# Recognizing a helix and a strand in an actinomycete acyltransferase

A protein surface built from a helix and a neighboring β-strand poses a double chemical problem. Its nonpolar side chains need a partner of complementary shape, while its polar groups need hydrogen bonds to replace any they lose with water. Here a 71-residue minibinder faces such a site on an Actinomycetes protein classed among the sortase and related acyltransferases. All structures and effects on binding are a prediction model's presumably reasonable guesses, and none is measured.

Target sequence: MYVHPDARGRGIARALLEALIDSTEAAGIWTIQSGVFPENTASLALHRGLGFREIGLRERIGRHRGTWRDVVLIERRSRTVGRDA

Starting binder sequence: DFFFMIILSSDSPGVNARELLPFLDRIEEALKDFSPETQRSFRSQKKRMEKKIREAEKNGTPVSSLAFELD

Backbone model:
Amino acid sequence: MYVHPDARGRGIARALLEALIDSTEAAGIWTIQSGVFPENTASLALHRGLGFREIGLRERIGRHRGTWRDVVLIERRSRTVGRDA
Amino acid sequence: DFFFMIILSSDSPGVNARELLPFLDRIEEALKDFSPETQRSFRSQKKRMEKKIREAEKNGTPVSSLAFELD
């Protein structure tokens, strides 16, 4: 059985990410970078499905609630904005 | 649980930073069924991001980053 967030949460996250992509492209922005905790596999899968790729693991880069946390750096390069080459 | 940061790569002089404002409104609308604490937290973050966007527009500079967090 799955342990993912409820379906409403995932639907909201997808909608927000799609809106971000649309808004950044409308603004002429060609790259989005973000960080996701490695254990959040649902978020990683969602981002991958929308064209983000994993750049790398940043070990213990953040302190969150007293604990050092790894963060996966992910990035999306627009295929429509910034295409001069 | 959800961290969101935009790192912007733009060389356009007169960046259309106001194009980001509808995105912030979409986030707020999507959160209307969340707890009052979550909505209040985002509203505070939204005000900071809106200020950053308006200052960038006034100065003709790109928005270098926006960030917010939802638990």
């Amino acid at each position: 059985m799955y342990v993912h967030p409820d379906a409403r949460g995932r639907g909201i996250a997808r909608a927000l990410l799609e809106a971000l992509i649309d808004s950044t492209e409308a603004a002429g922005i060609w790259t989005i970078q973000s960080g996701v905790f490695p254990e959040n596999t649902a978020s990683l899968a969602l981002h991958r499905g929308l064209g983000f790729r994993e750049i790398g693991l940043r070990e213990r880069i953040g302190r969150h609630r007293g604990t050092w946390r790894d963060v996966v750096l992910i990035e999306r390069r627009s295929r429509t904005v910034g295409r001069d080459a | 649980d959800f961290f969101f940061m935009i790192i912007l790569s733009s060389d356009s002089p007169g960046v259309n930073a106001r194009e980001l404002l509808p995105f912030l409104d979409r986030i707020e609308e999507a959160l209307k069924d969340f707890s009052p604490e979550t909505q209040r937290s985002f509203r505070s973050q939204k005000k900071r991001m809106e200020k950053k966007i308006r200052e960038a527009e006034k100065n003709g500079t790109p928005v270098s980053s926006l960030a917010f967090e939802l638990d």

At the outset, the binder's first strand and first helix lie against the target's helix (Ile12 to Ala27), the loop bearing target Ile29, and the strand that follows. Each mutant is made from the best design so far and compared with it. Residues belong to the binder unless identified as the target's.

## Around the rim

The first mutant combines Ser9→Ile and Arg26→Leu, replacing a serine that rests on target Trp30 and an arginine that rests on target Ala19. It ranks about level with the starting design and is not kept. The binder shifts, bringing Ile9 onto target Ile29 while Leu8 loses that contact, and Leu26 only grazes the target helix. The contacts gained may simply offset those lost.

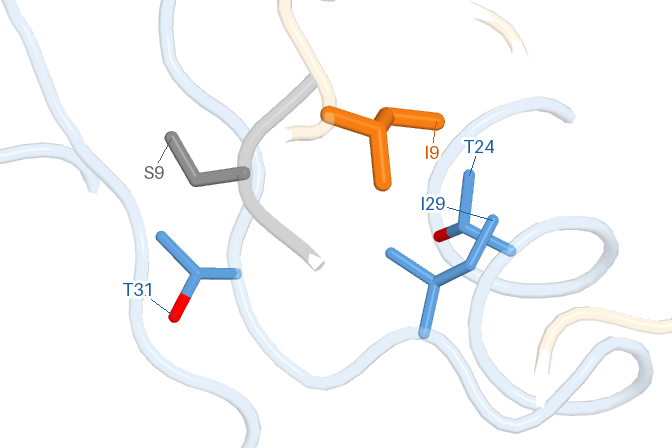
Ser9→Ile near target Thr24, Ile29 and Thr31, with the old binder laid onto the new pose, the old side chain gray, the new one orange and target residues blue. These views use one predicted model apiece and draw its polar contacts as dashes; the text counts only contacts that most of the models share.

Phe4→Ala removes a ring that brushes target Leu17, Leu20 and Ser34, while Arg26→Lys alters the side chain on target Ala19. Predicted binding is essentially unchanged, and the starting design stays. Ala4 just reaches target Gly35, and Lys26 has no lasting partner. Neither original side chain seems to contribute much in this pose.

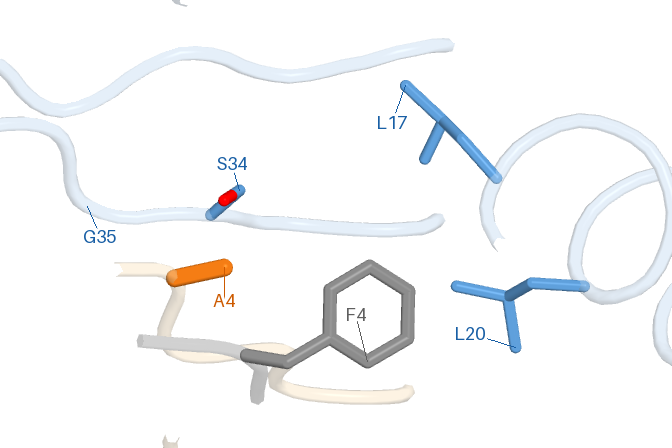
Phe4→Ala with target Leu17, Leu20, Ser34 and Gly35.

Phe3→Met and Glu69→Lys change residues in faint contact with target Gly35 and His64, respectively. The complex is predicted to be about as stable as before, and the pair is set aside. Met3 skims target Ser34 and Gly35, and Lys69 makes no steady contact, suggesting that little is at stake at either position.

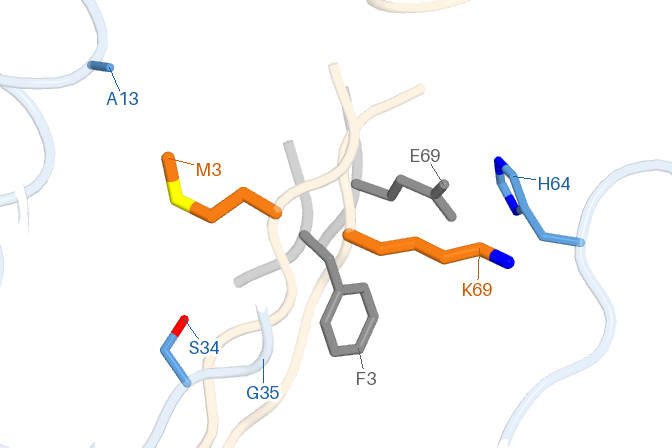
Phe3→Met and Glu69→Lys with target Ala13, Ser34, Gly35 and His64.

## Where the target helix turns into the strand

The next mutant carries Asp1→Gly, Ser9→Val and Leu20→Val. Asp1 has no steady partner, Ser9 lies on target Trp30, and binder Leu20 covers target Thr24 and Ile29. The combination is predicted to diminish binding and is dropped. The binder cannot be placed reliably, so there are no contacts to explain the loss.

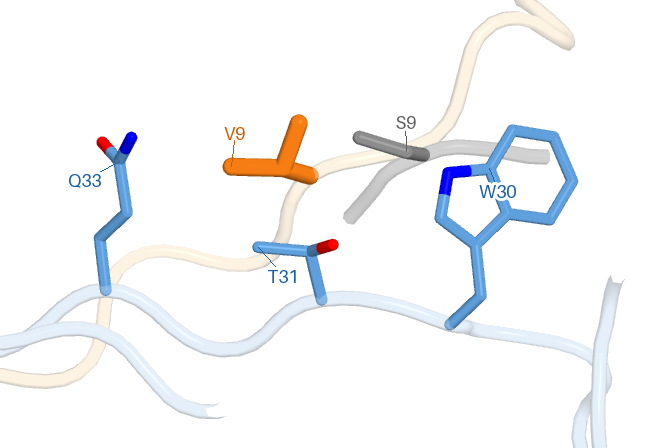
Ser9→Val with target Trp30, Thr31 and Gln33.

Met5→Asp replaces a strand residue that grazes target Gln33 and Ser34, and Glu19→Phe replaces a helix residue lying on target Ala26 and Ala27. Together they are predicted to stabilize the complex greatly, and both are carried forward.

The binder settles into a new pose, with Phe19 against target Leu20, Ser23, Thr24 and Ile29, and the backbone of Asp5 hydrogen-bonded to target Ser34. Phe2 gains target Ala13 and Leu16, and Ile6 gains target Ile32, although some earlier contacts disappear. An aromatic ring plausibly suits the leucine and isoleucine here better than a carboxylate, which is costly to strip of water. The two mutations arrive together, however, so neither can claim the gain alone.

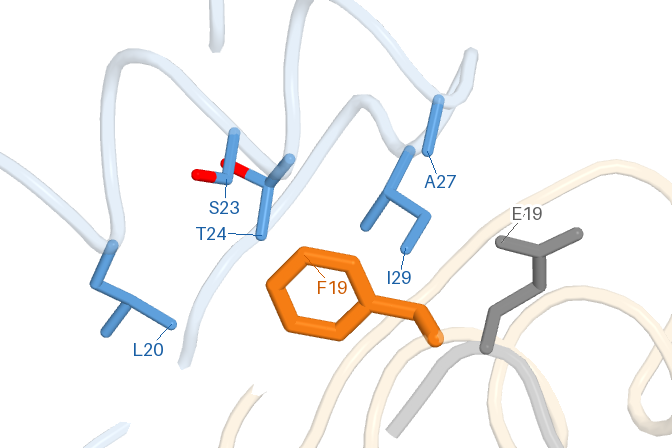
Glu19→Phe with target Leu20, Ser23, Thr24, Ala27 and Ile29, the old binder laid onto the new pose.

Ser9→Ile now appears with Pro13→Ser and Ala30→Ile. Ser9 lies against target Trp30 and Thr31 and pairs with their backbone, Pro13 has no steady contact, and Ala30 scarcely reaches target Ile12 and Leu16. This mutant ranks higher and becomes the best design so far.

Ile9 keeps the backbone pairing and extends to target Gln33, Ile30 presses on target Leu16, and Ser13 stays clear of the interface. Elsewhere, Phe4 meets target Leu20 and Asp11 hydrogen-bonds to target Trp30. Both isoleucines probably bury more surface, and β-branching suits a strand position such as 9, but their separate effects are unknown.

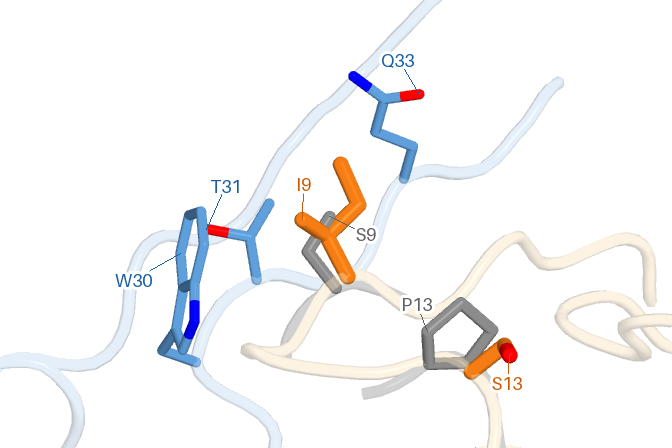
Ser9→Ile and Pro13→Ser with target Trp30, Thr31 and Gln33.

## The helix face and the strand edge

Phe3→Arg, Phe23→Tyr and Phe34→Tyr make three side chains more polar. Phe3 has no regular partner, Phe23 covers target Ala19, Leu20 and Ser23, and Phe34 covers target Gly11 and Ile12. The set is predicted to destabilize the complex and is discarded. Arg3 finds target Phe37, Tyr23 hydrogen-bonds to the backbone of target Leu16, and Tyr34 lies on target Arg8 and Ile12. These additions may not repay the cost of burying polar groups and losing Phe4's contact with target Leu20.

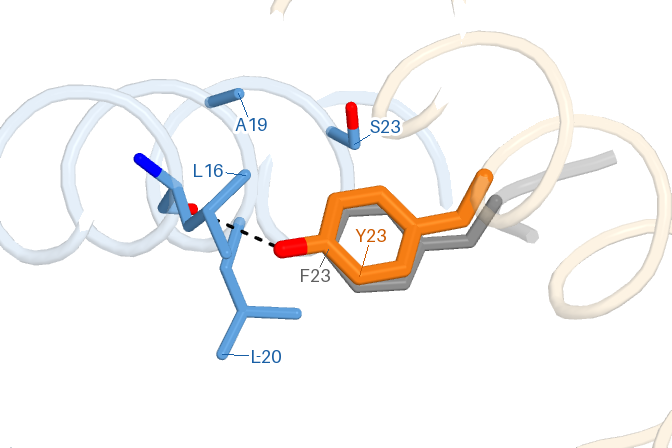
Phe23→Tyr with target Leu16, Ala19, Leu20 and Ser23.

Phe23→Tyr, on the same helix patch, is next paired with Ile7→Thr, at a residue whose backbone bonds to that of target Gln33. The rank hardly moves, and neither mutation is adopted here. Thr7 preserves the pairing, while Tyr23 again bonds to target Leu16 and leaves target Ser23. Both mutations may be neutral, or their effects may cancel.

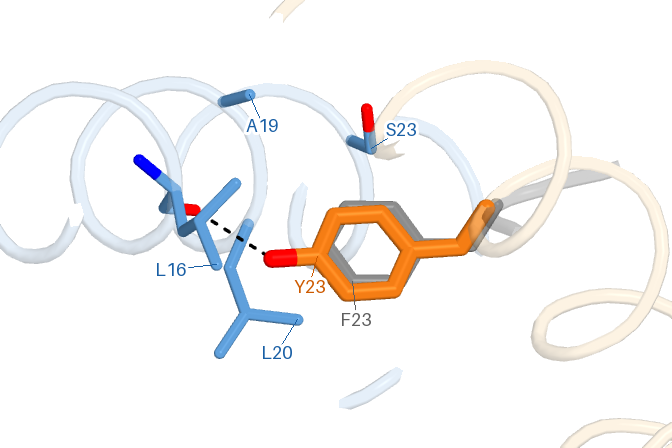
Phe23→Tyr beside target Leu16, Ala19, Leu20 and Ser23.

Ile6→Ser, Ile7→Phe and Ile9→Tyr all fall on the first strand. Ile6 touches target Leu20 and Ile32, while Ile7 and Ile9 pair with the target strand at Gln33 and at Trp30 and Thr31. The mutant ranks lower and is not retained. The pairing survives, and Ser6 and Tyr9 add hydrogen bonds to target Ser34 and Gln33, respectively. Position 6 loses its nonpolar contacts, though, and this loss, along with that of β-branching, may outweigh the new bonds.

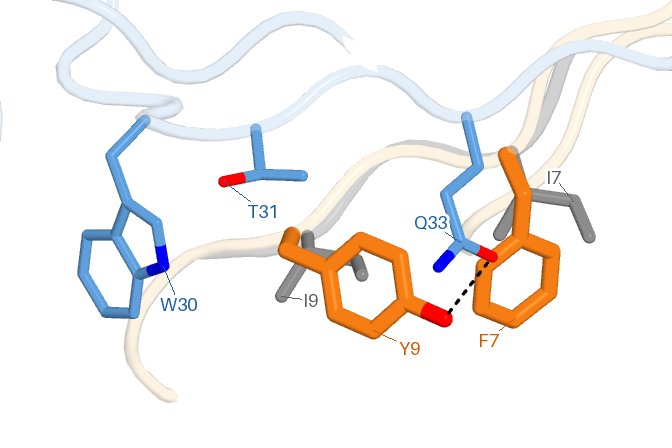
Ile9→Tyr and Ile7→Phe with target Trp30, Thr31 and Gln33.

Leu8→Phe, Ser10→Asp and Phe19→Trp surround target Ile29. All three original residues touch it, and Phe19 also meets target Leu20, Ser23, Thr24 and Ala27. The mutations are predicted to diminish binding sharply and are rejected. Trp19 no longer reaches target Leu20, while Phe8 spreads onto target Leu20 and Thr24. Two enlarged side chains may be competing for one space, and Asp10 places a charge against the nonpolar target Ile29.

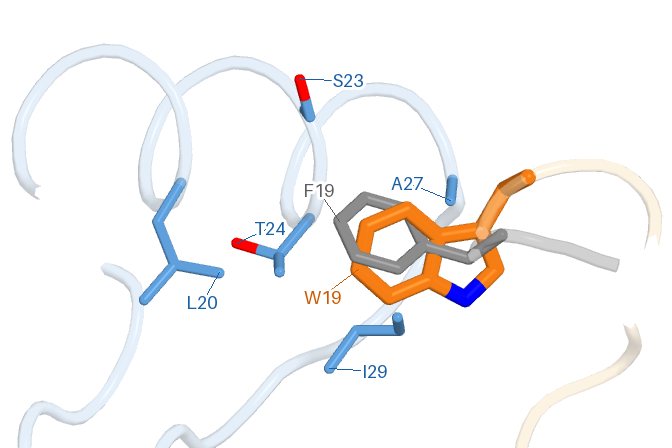
Phe19→Trp with target Leu20, Ser23, Thr24, Ala27 and Ile29.

Val15→Lys changes a residue lightly touching target Ala27 and Ile29, and Phe23→Tyr again changes the ring over target Ala19, Leu20 and Ser23. The pair is predicted to destabilize the complex, so the best design so far stands. Lys15 holds no steady contact, and Tyr23 repeats its bond to target Leu16. That bond has now appeared in three mutants without a net gain, perhaps because it merely replaces bonds to water.

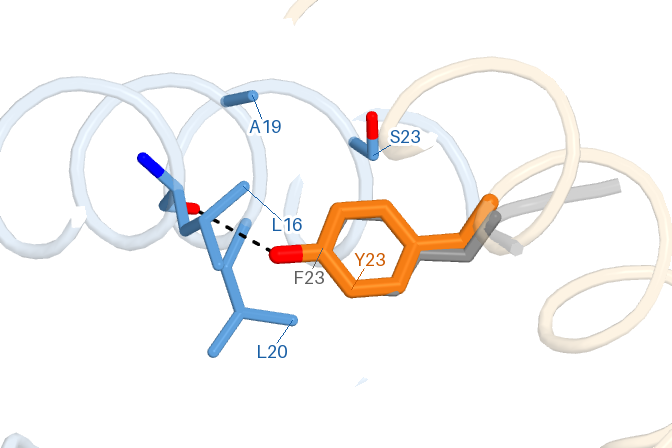
Phe23→Tyr among target Leu16, Ala19, Leu20 and Ser23.

Ile7→Leu acts at the backbone pairing with target Gln33, and Ser10→Asn at a contact with target Ile29. This mutant ranks lower and is dropped. Leu7 adds packing against target Gln33 and Asn10 against target Trp30, but both Phe4 and Phe19 lose target Leu20. Contact along the strand seems a poor trade for coverage of that leucine.

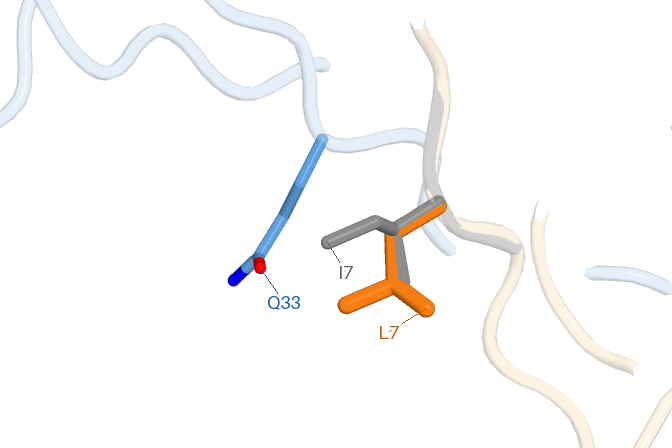
Ile7→Leu with target Gln33.

## The flanks of the target helix

Phe4→Tyr, Asp11→Glu and Arg26→Lys each substitute a close chemical relative. Phe4 sits on target Leu16 and Leu20, and Asp11 hydrogen-bonds to target Trp30. Arg26 lies on target Ala19, with a salt bridge to target Asp22 and a hydrogen bond to target Ser23. The mutant is predicted to destabilize the complex severely and is discarded.

Lys26 keeps only target Ala19, Tyr4 loses target Leu16, and Glu11 merely brushes target Trp30. Arginine's guanidinium can span two partners more readily than lysine's amine. Its polar contacts are absent from the starting design, which could explain why lysine is tolerated there, although the other mutations may share the blame here.

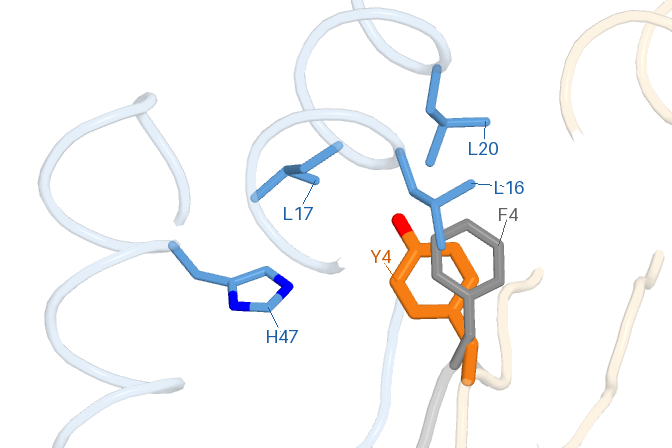
Phe4→Tyr with target Leu16, Leu17, Leu20 and His47.

Ser10→Met and Phe34→Glu alter loop residues, the first on target Ile29 and the second on target Gly11 and Ile12. They are predicted to diminish binding and are not kept. Met10 retains its partner, and Glu34 forms a salt bridge with target Arg8 while still touching target Ile12. However, Phe2 loses target Ile12, and Phe4 loses target Leu16 and Leu20. An ion pair at the rim probably cannot replace this nonpolar packing.

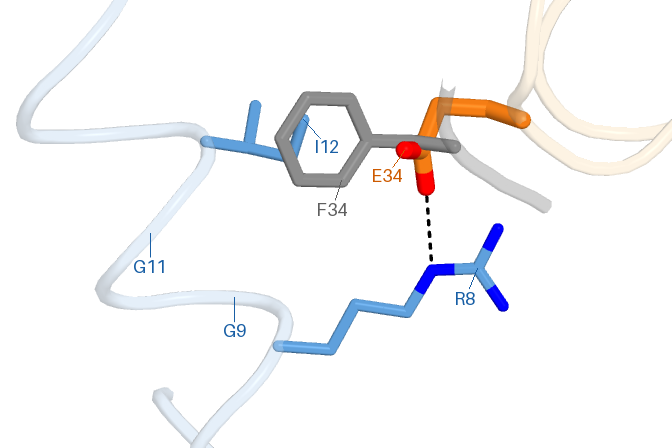
Phe34→Glu with target Arg8, Gly9, Gly11 and Ile12.

Ile9→Met replaces a residue on target Trp30, Thr31 and Gln33, and Leu31→Met replaces one on target Ile12. The mutant ranks lower and is set aside. Met9 keeps the same partners, whereas Met31 leaves target Ile12 and only skims target Leu16. Flexible methionines may fit these surfaces less snugly than branched side chains do.

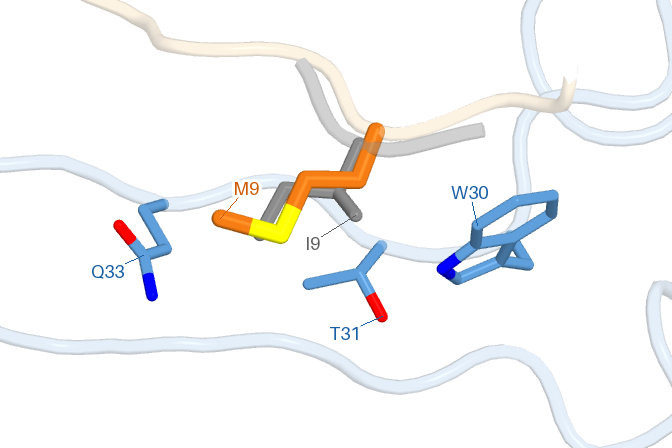
Ile9→Met with target Trp30, Thr31 and Gln33.

Leu8→His, Phe19→Trp and Arg26→Phe come next. Leu8 touches target Ile29, Phe19 fills the patch between target Leu20 and Ile29, and Arg26 engages target Ala19, Asp22 and Ser23. This combination ranks far lower and is rejected. No trustworthy arrangement of the complex emerges, so any explanation is tentative. Phenylalanine cannot form the salt bridge, and Trp19 is now common to two large predicted losses, though never tested alone.

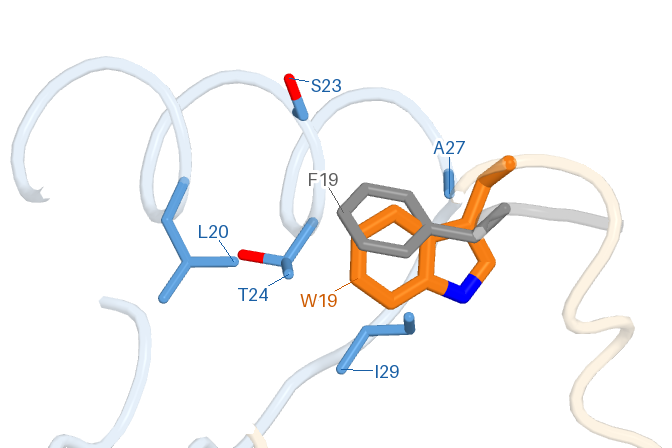
Phe19→Trp beside target Leu20, Ser23, Thr24, Ala27 and Ile29.

## Along the paired strands

Ile7→Thr, at the backbone pairing with target Gln33, is combined with Asp33→Pro, at a loop residue with no steady target contact. The pair is predicted to boost binding, and both mutations join the best design so far.

Thr7 keeps the pairing, Pro33 remains off the target, and a few contacts lapse, including that of Phe4 with target Leu20. The contacts therefore do not explain the gain, and they caution against blaming earlier losses on Phe4 alone. Proline may stiffen the loop, and threonine preserves β-branching, but neither effect is isolated.

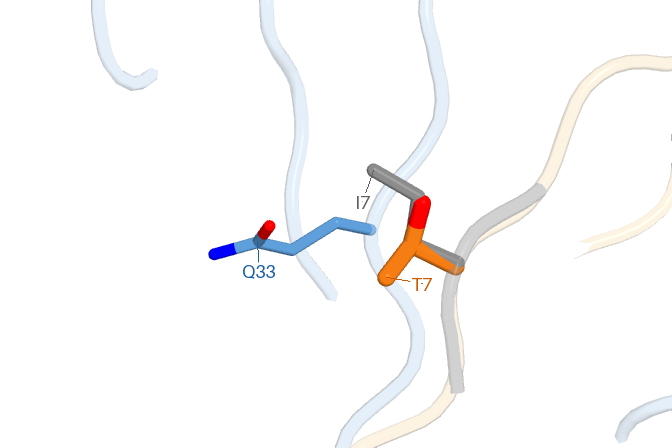
Ile7→Thr with target Gln33.

Asp5→Glu lengthens a residue whose backbone bonds to target Ser34 and Gly35, and Ile6→Leu reshapes the side chain on target Leu20 and Ile32. The mutant is predicted to destabilize the complex strongly and is not adopted. Glu5 loses the bond to target Gly35, and Leu6 loses target Ile32. This stretch appears to need a precise shape, since even these modest substitutions loosen both pairing and packing.

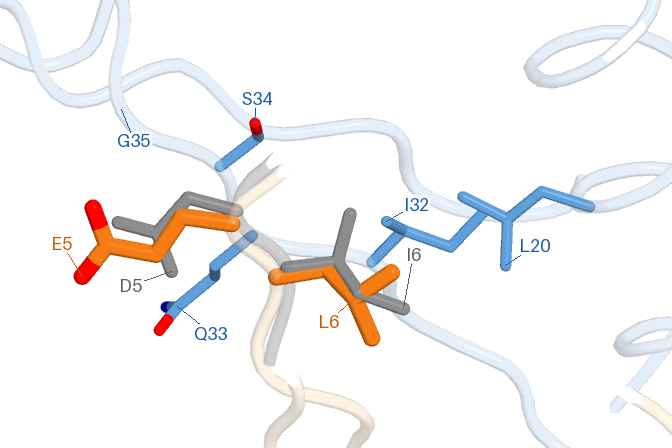
Ile6→Leu and Asp5→Glu with target Leu20, Ile32, Gln33, Ser34 and Gly35.

## The interface as a whole

The best design overall carries Met5→Asp, Ile7→Thr, Ser9→Ile, Pro13→Ser, Glu19→Phe, Ala30→Ile and Asp33→Pro. It ranks far higher than the starting design, and its interface is predicted with confidence.

Final binder sequence: DFFFDITLISDSSGVNARFLLPFLDRIEEILKPFSPETQRSFRSQKKRMEKKIREAEKNGTPVSSLAFELD

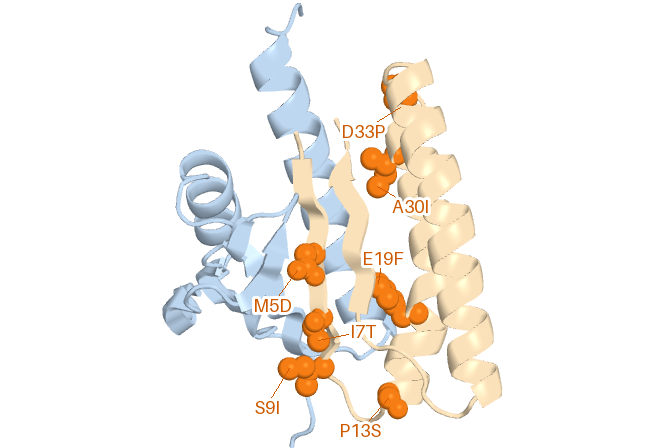
The whole final complex, with the target pale blue, the binder pale orange and side chains that differ from the start as orange spheres.

The predictions favor a binder that pairs with the target strand while covering the nonpolar face of the target helix. Asp5, Thr7 and Ile9 supply backbone hydrogen bonds between target Trp30 and Gly35. β-Branched side chains are preferred at positions 6, 7 and 9, with Ile6 spanning target Leu20 and Ile32.

On the helix, the favored arrangement puts phenylalanine at position 19, between target Leu20 and Ile29, with Leu8 and Phe23 nearby. Nonpolar side chains at positions 2, 4, 27, 30, 31 and 34 cover target Ile12 and Leu16. Charges sit at the margins, where Arg26 meets target Asp22, and Asp1, Glu69 and Asp71 meet target Arg65.

Because every mutant combines mutations, the warnings are inferences. The predictions disfavor larger rings at positions 8 and 19 together, replacing Ile6, giving up the polar contacts of Arg26, and trading nonpolar packing for an extra hydrogen bond or salt bridge.